# Design review: an antibody Fv against an ACT domain protein

The target was an ACT domain-containing protein from Alphaproteobacteria, possibly a single domain of it. The site covered several β-strands, with adjoining helix and loop residues, and mixed hydrophobic with charged side chains.

Target sequence: MVLRGNTRTRFSVLAEYEPSTLSRVLELFSIRGQNCDSVSARKTEEGFQWIELDCSDVDDHGASVLLNKVRQIVTVKSARIETLVLRHQKLAA

Starting Fv: VH: EVQLVQSGAEVKKPGSSVKVSCKASGGSSSIAEYSWVRQAPGQGLEWMGGIDPVDGRTNYAQKFQGRVTITADESTSTAYMELSSLRSEDTAVYYCARDPQSVKKPEYSWGQGTLVTVSS VL: NFMLTQPHSVSESPGKTVTISCTRSSGNTDPLRIYWYQQRPGSAPTTVIYRNDYLPSGVPDRFSGSIDSSSNSASLTISGLKTEDEADYYCQSWDFLNRVWVFGGGTKLTVL

Predicted starting complex, target first:
Amino acid sequence: MVLRGNTRTRFSVLAEYEPSTLSRVLELFSIRGQNCDSVSARKTEEGFQWIELDCSDVDDHGASVLLNKVRQIVTVKSARIETLVLRHQKLAA
Amino acid sequence: EVQLVQSGAEVKKPGSSVKVSCKASGGSSSIAEYSWVRQAPGQGLEWMGGIDPVDGRTNYAQKFQGRVTITADESTSTAYMELSSLRSEDTAVYYCARDPQSVKKPEYSWGQGTLVTVSS
Amino acid sequence: NFMLTQPHSVSESPGKTVTISCTRSSGNTDPLRIYWYQQRPGSAPTTVIYRNDYLPSGVPDRFSGSIDSSSNSASLTISGLKTEDEADYYCQSWDFLNRVWVFGGGTKLTVL
């Protein structure tokens, strides 16, 4: 349970700076019906695109499938997932 | 907790190959990455390469590209590192390490190390 | 590839607080994601900090990690220093561009 476990799964993606990459990534999540709590994308100083997608309800199998498919996008140079532990939830002050 | 147990020490001649095994126990995530890290006597830790057992993708440090092969056998929960064309400077302790990319178990684990001695 | 720079050695007395730095060279393609390992002489490394500031089970809470994105650096802090904390400490991070792990050169902590 995400709220009681205080965790999120973050997909971190480095890609070539091209207009289609973000939409292709978002489409993969949409096709699987996977909601993201937040999505961000920025251009790096080196001219690449950095994308982060945070999900609170993905399981290990779903995360593995999504990671593998994101890595297959030709413009994606690398991608990883990690567990974020949200210490002292802001809403439960 | 995942525990990593490595194969025993080896003595090798220059020009030969060595293959070190690393068996994981204790229920691992399907998305964990296994890495091989070596440490020459009196030196720091040096990453050699790694494998994601889910899709078999490997990444190697440029220094070892062409000499190192990392594989995994999911059925036995065992990763392997083979280093070919051994030289005396390859004398080191070789560690396996597990980097969990799991949503539930973020703990990084290390094997006990395997001493490989390369001497003529 | 980026580099991770650590001081070669630090020393401090029992009961005091020590901080070990880890500075990532230029190339800020990705946010800092720093791991810290402790290696006692003759032993395999063990993880003391996972992902900047997560403390694995079994690691005393006098160990803590932090990052400073503005200086592109991370810190391992050990309070209430004990003689058993004498060890080598390494930082490590993933290089997303080159798809490799990078280790710092290591810091020898001496407890006097």

All structures and binding outcomes described here were computed, not measured. Numbering is sequential along each chain. Binder residues are labelled VH or VL, and all others belong to the target.

## 1. VH R57G + VL R99V

VH Arg57 in CDR-H2 lay near the like-charged Arg71, while VL Arg99 in CDR-L3 touched Ser78 and hydrogen-bonded to the Lys77 backbone. Swapping both was predicted to diminish binding sharply. No reliable pose emerged, leaving the cause unresolved.

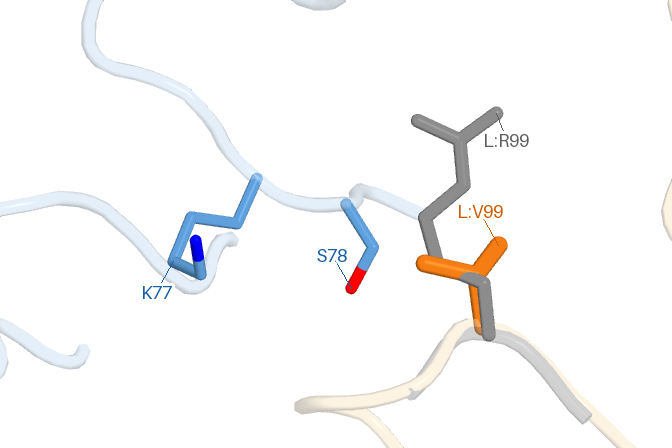
VL R99V overlaid on the parent pose, with the old side chain gray, the new one orange, and target Lys77 and Ser78 blue. Only one of the repeated predictions is pictured each time, with dashes for its possible hydrogen bonds; the discussion ignores those that don't recur across predictions.

## 2. VH R57K + VL N28S + VL T29S

Alongside the VH swap near Arg71, this variant changed two CDR-L1 residues. VL Asn28 and VL Thr29 both hydrogen-bonded to Glu46, and the latter's backbone also bonded to Arg42. The variant was a far poorer predicted binder. It could not be placed confidently, so contacts did not explain why such conservative swaps cost so much.

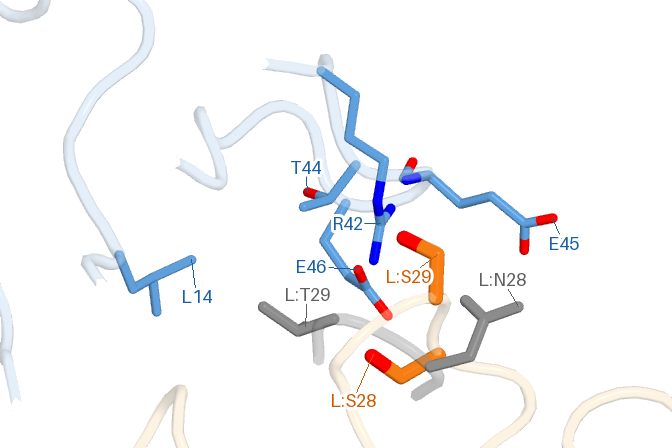
VL N28S + T29S overlaid on the parent pose, near target Arg42, Glu45 and Glu46.

## 3. VL D30W + VL F96V

VL Asp30 in CDR-L1 rested against Trp50. VL Phe96 in CDR-L3 nestled among Ser12, Leu14, Trp50, Ser78, Ala79 and Arg80. The variant underperformed badly in silico and had no dependable pose. Valine may have been too small to replace the ring, though this pair did not separate the swaps.

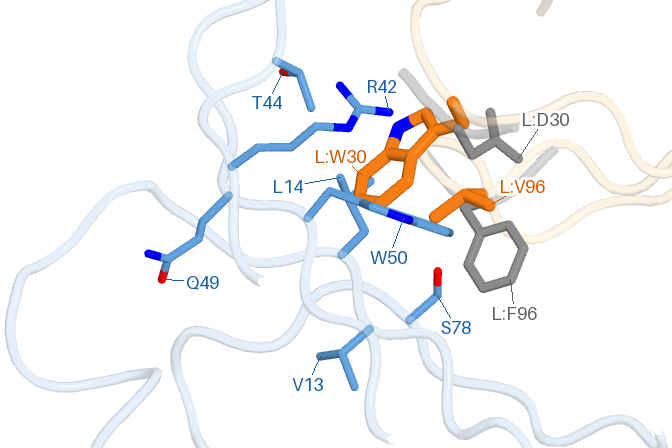
VL D30W + F96V overlaid on the parent pose, near target Leu14, Trp50 and Ser78.

## 4. VH D55G + VL N28S

VH Asp55 in CDR-H2 grazed Asn68 and Arg71, and VL Asn28 made a backbone hydrogen bond to Glu46. Together the swaps were predicted to boost binding, and the variant became the parent sequence.

VH Gly55 only brushed Asn68, as VL Ser28 did Glu46. VH Val54 gained contact with Ser64. VH Val103 traded its backbone bond to Thr83 for one to Thr7 and stopped packing against Asp60. Glycine may have let CDR-H2 settle against the helix, but neither swap was tested alone.

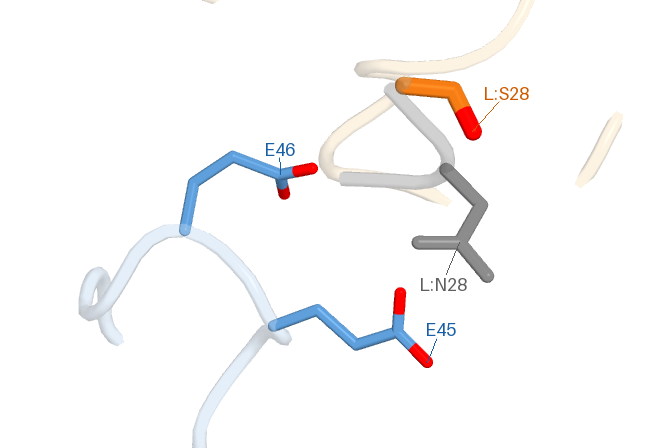
VL N28S beside target Glu45 and Glu46.

## 5. VH P106S + VL F96S

Serines replaced VH Pro106, which leaned on Thr83 from CDR-H3, and VL Phe96, whose ring lay by Leu14 and Trp50. The variant was predicted to bind much worse, with no trustworthy pose. Lost aromatic packing, a looser CDR-H3, or both could have been responsible.

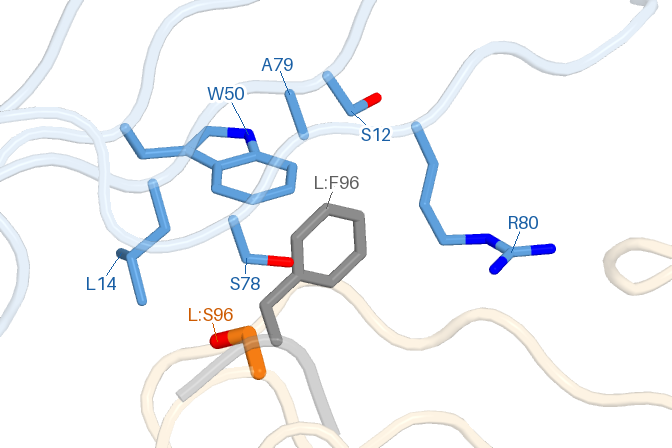
VL F96S overlaid on the parent pose, near target Leu14, Trp50 and Arg80.

## 6. VL W94F

VL Trp94 in CDR-L3 lay against Arg80. The phenylalanine variant outperformed the parent sequence in silico and was carried forward. The smaller ring still met Arg80, so the contacts did not explain the gain. Aromatic faces suit arginine's flat, charged end, and phenylalanine may simply have fitted more easily.

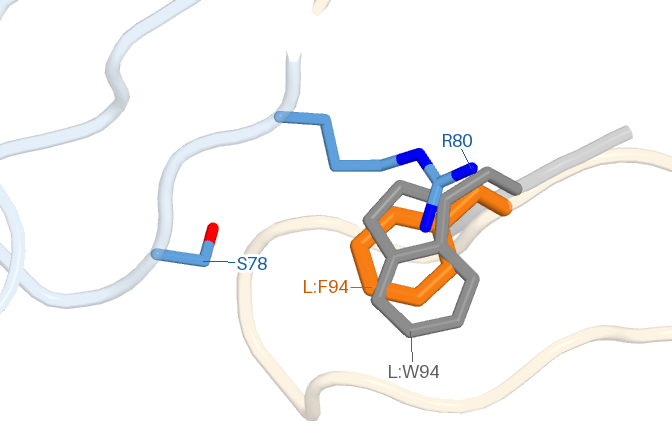
VL W94F beside target Ser78 and Arg80.

## 7. VL R99E

This swap reversed the charge of VL Arg99, which touched Ser78 and bonded to the Lys77 backbone. Predicted binding was essentially unchanged, and the swap was not kept. Glutamate retained the Ser78 contact without the hydrogen bond, and VH Arg57 lost its packing against Arg71. The bond to Lys77 apparently contributed little.

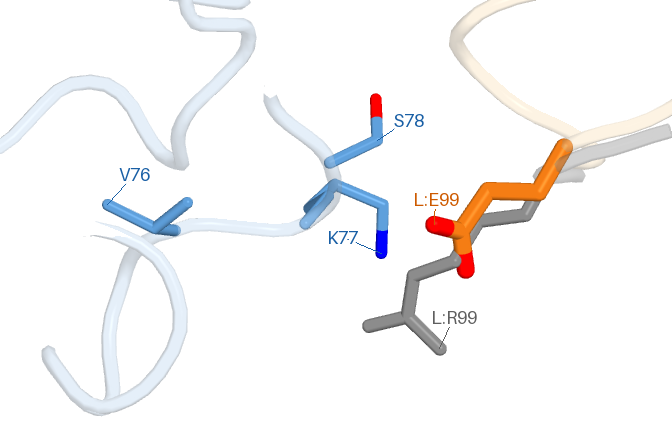
VL R99E beside target Val76, Lys77 and Ser78.

## 8. VL R99G

Here the same arginine beside Lys77 and Ser78 lost its side chain entirely. The variant was predicted to bind about as well as the parent sequence, which stayed. Glycine scarcely reached Ser78, VH Ser102 gained a hydrogen bond to Asp60, and VL Thr29 lost contact with Phe48. In this background, the position seemed to need neither charge nor bulk.

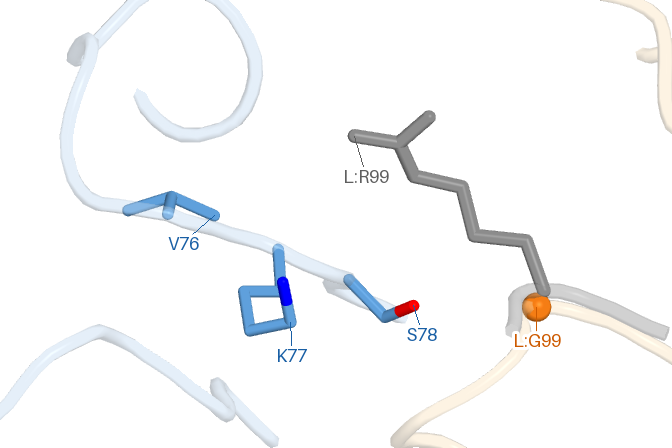
VL R99G beside target Val76, Lys77 and Ser78.

## 9. VL D30Q

VL Asp30, against Trp50, became a longer, neutral glutamine. The result was a comparable predicted binder and was not adopted. Glutamine still touched Trp50, while VL Thr29 left Phe48 and gained hydrogen bonds with Arg42 and the Glu45 backbone. The negative charge appeared dispensable.

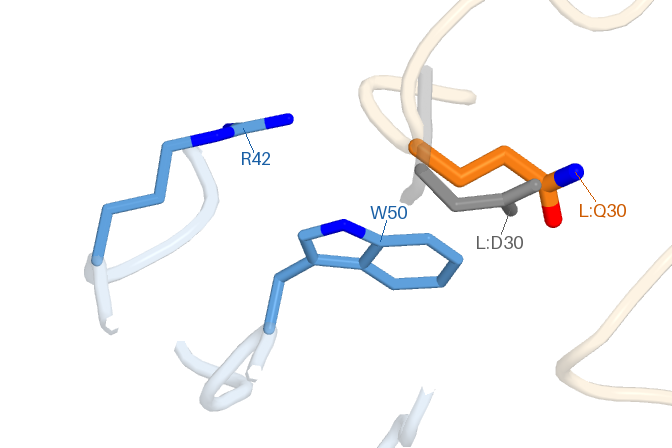
VL D30Q beside target Arg42 and Trp50.

## 10. VH K104R + VL T29F

VH Lys104 in CDR-H3 only skimmed Thr7, whereas VL Thr29 sat against Leu14, Glu46 and Phe48. These swaps were predicted to diminish binding greatly, and no convincing pose was found. A phenyl ring may have crowded the threonine's space, although the arginine could also have contributed.

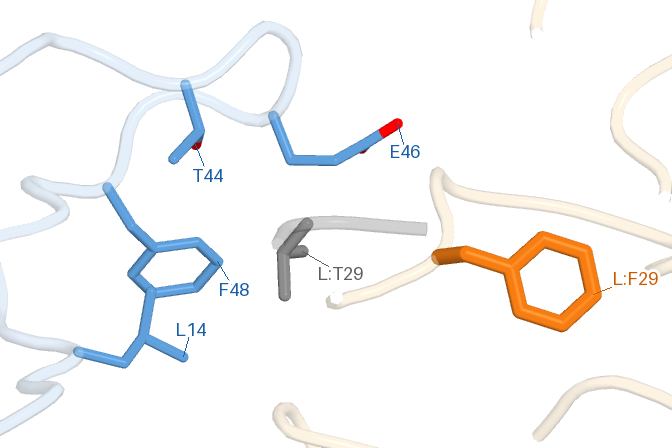
VL T29F overlaid on the parent pose, near target Leu14, Glu46 and Phe48.

## 11. VH V103A + VL F96Q

VH Val103 in CDR-H3 touched Thr9 and Asp59 and made backbone hydrogen bonds to Thr7 and Asp60. VL Phe96 covered the patch around Leu14 and Trp50. Predicted binding was far worse after both swaps.

VH Ala103 was left with only a glancing contact to Thr83. VL Gln96 still touched Trp50 and bonded to the Ser12 and Ser78 backbones, but lost Leu14, Ala79 and Arg80. The new polar bonds evidently did not offset the losses at the two positions.

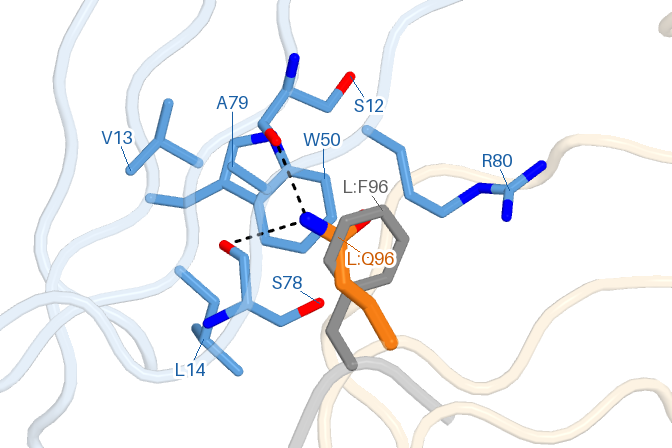
VL F96Q among target Ser12, Leu14, Trp50 and Ser78.

## 12. VL T29S + VL N52D + VL R99E

VL Thr29 contacted Leu14, Glu46 and Phe48, VL Asn52 in CDR-L2 had no stable partner, and VL Arg99 engaged Lys77 and Ser78. The variant roughly matched the parent sequence in silico and was set aside.

VL Ser29 kept Leu14 and Phe48 and, like VL Ser28, made a backbone bond to Glu46. VL Asp52 stayed unengaged, and VL Glu99 touched Ser78. Serine seemed an adequate stand-in for threonine in this combination.

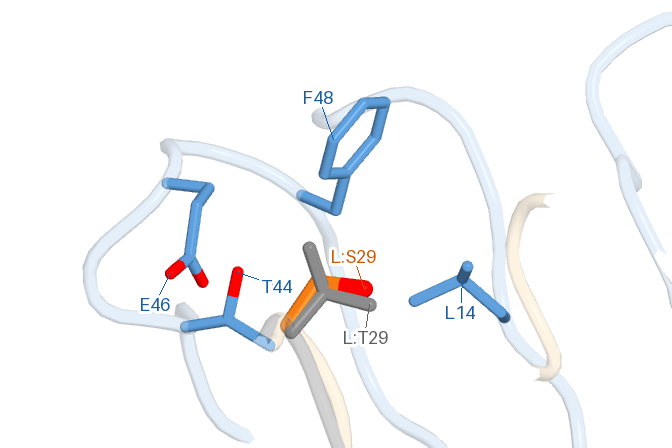
VL T29S beside target Leu14, Glu46 and Phe48.

## 13. VL F96V

This variant changed only VL Phe96, whose ring reached Leu14, Trp50, Arg80 and their neighbours. It was a much poorer predicted binder and lacked a credible pose. The single swap suggested that hydrophobicity alone was insufficient: a short, branched side chain probably could not span the surface covered by a flat ring.

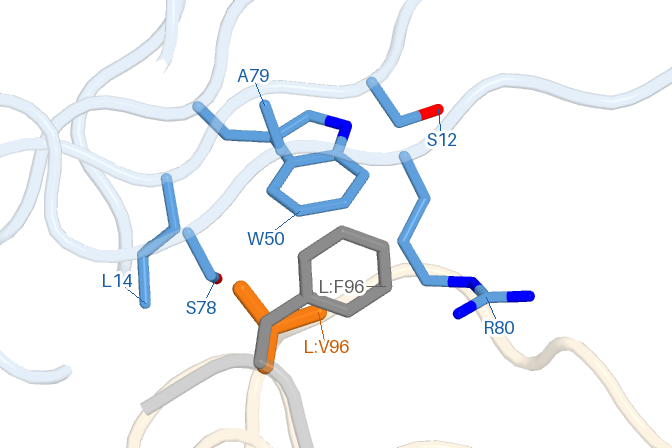
VL F96V overlaid on the parent pose, near target Leu14, Trp50 and Arg80.

## 14. VH D52L

VH Asp52 in CDR-H2 formed a salt bridge with Arg71 on the helix. With leucine there, the variant underperformed by a wide margin in silico. Leucine hardly met Arg71, and VH Val103 lost its Asp59 contact and its backbone bonds to Thr7 and Asp60. The charge pair probably helped position VH as a whole.

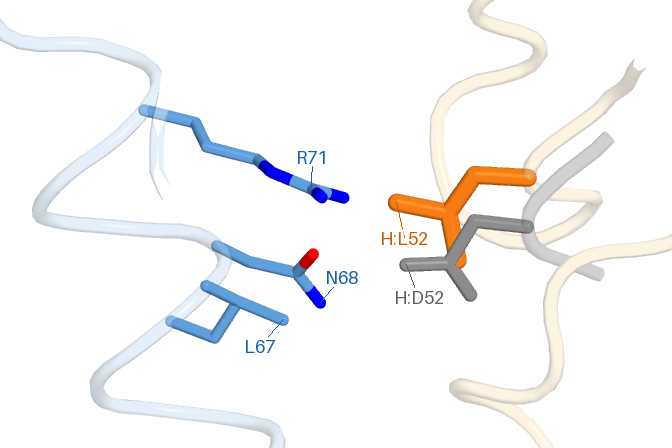
VH D52L beside target Leu67, Asn68 and Arg71.

## 15. VH R57K + VH V103N + VL D30W

VH Arg57 pressed against the like-charged Arg71, VH Val103 engaged Thr7, Thr9, Asp59 and Asp60, and VL Asp30 touched Trp50. The variant was predicted to bind better and became the parent sequence.

VH Lys57 made no lasting contact, VH Asn103 kept only the backbone bond to Thr7, and VL Trp30 reached both Leu14 and Trp50. VL Thr29 no longer packed against Phe48, nor VL Phe96 against Ser78. Reduced repulsion and broader hydrophobic cover were plausible benefits, but no single swap could be credited.

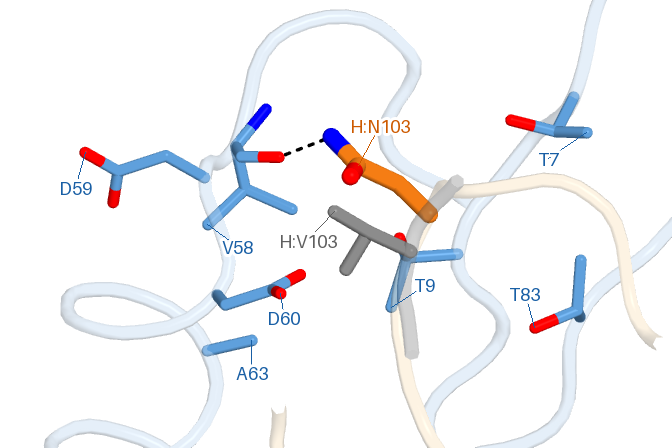
VH V103N among target Thr7, Thr9, Asp59 and Asp60.

## 16. VH Q101F + VL D53E + VL Y54L

VH Gln101 in CDR-H3 lightly touched Arg80 and Ile81. In CDR-L2, VL Asp53 held Arg87 through a salt bridge and a backbone bond, and VL Tyr54 lay on Val85. The swaps left predicted binding about level and were not kept.

VH Phe101 settled against Ala63, Ser64, Leu67 and Ile81, and VL Leu54 retained Val85, but VL Glu53 lost Arg87 and merely grazed His88. The added packing and the lost salt bridge may have cancelled out.

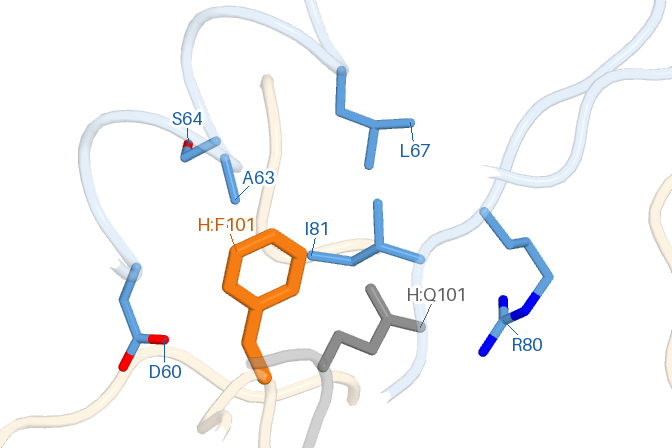
VH Q101F among target Ala63, Ser64, Leu67 and Ile81.

## The final design and what the target wants

Variant 15 was the best overall, and a far better predicted binder than the start. It carried VH D55G + R57K + V103N and VL N28S + D30W + W94F, and its interface was modelled with confidence.

Final Fv: VH: EVQLVQSGAEVKKPGSSVKVSCKASGGSSSIAEYSWVRQAPGQGLEWMGGIDPVGGKTNYAQKFQGRVTITADESTSTAYMELSSLRSEDTAVYYCARDPQSNKKPEYSWGQGTLVTVSS VL: NFMLTQPHSVSESPGKTVTISCTRSSGSTWPLRIYWYQQRPGSAPTTVIYRNDYLPSGVPDRFSGSIDSSSNSASLTISGLKTEDEADYYCQSFDFLNRVWVFGGGTKLTVL

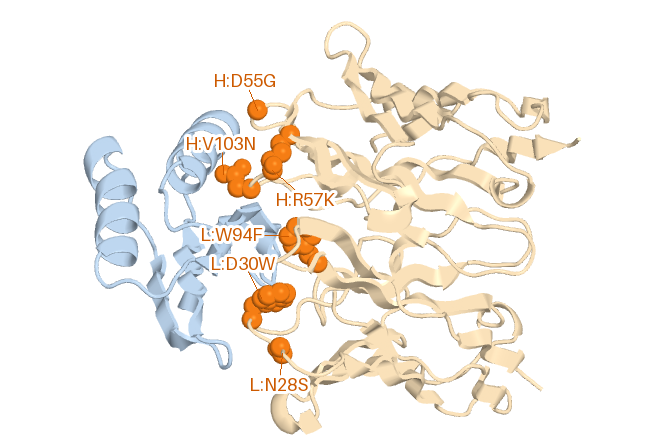
The final complex, with the target pale blue, the binder pale orange, and side chains differing from the start as orange spheres.

The predictions favored aromatic cover on the target's strands: phenylalanine at VL 96 over Leu14 and Trp50, and phenylalanine rather than tryptophan at VL 94 against Arg80. They also favored aspartate at VH 52, paired with Arg71. VL Trp30, VH Gly55 and VH Lys57 were supported only in combinations.

Other modelled salt bridges were never tested by a swap: VH Glu33 and VH Asp99 with Arg80, VL Arg33 with Glu52 and Glu82, and VL Arg51 with Glu82. VL 99 tolerated glutamate or glycine.

The predictions argued against small or polar residues at VL 96, against trading the VH 52 acid for a hydrophobic side chain and, less certainly, against a bulky ring at VL 29.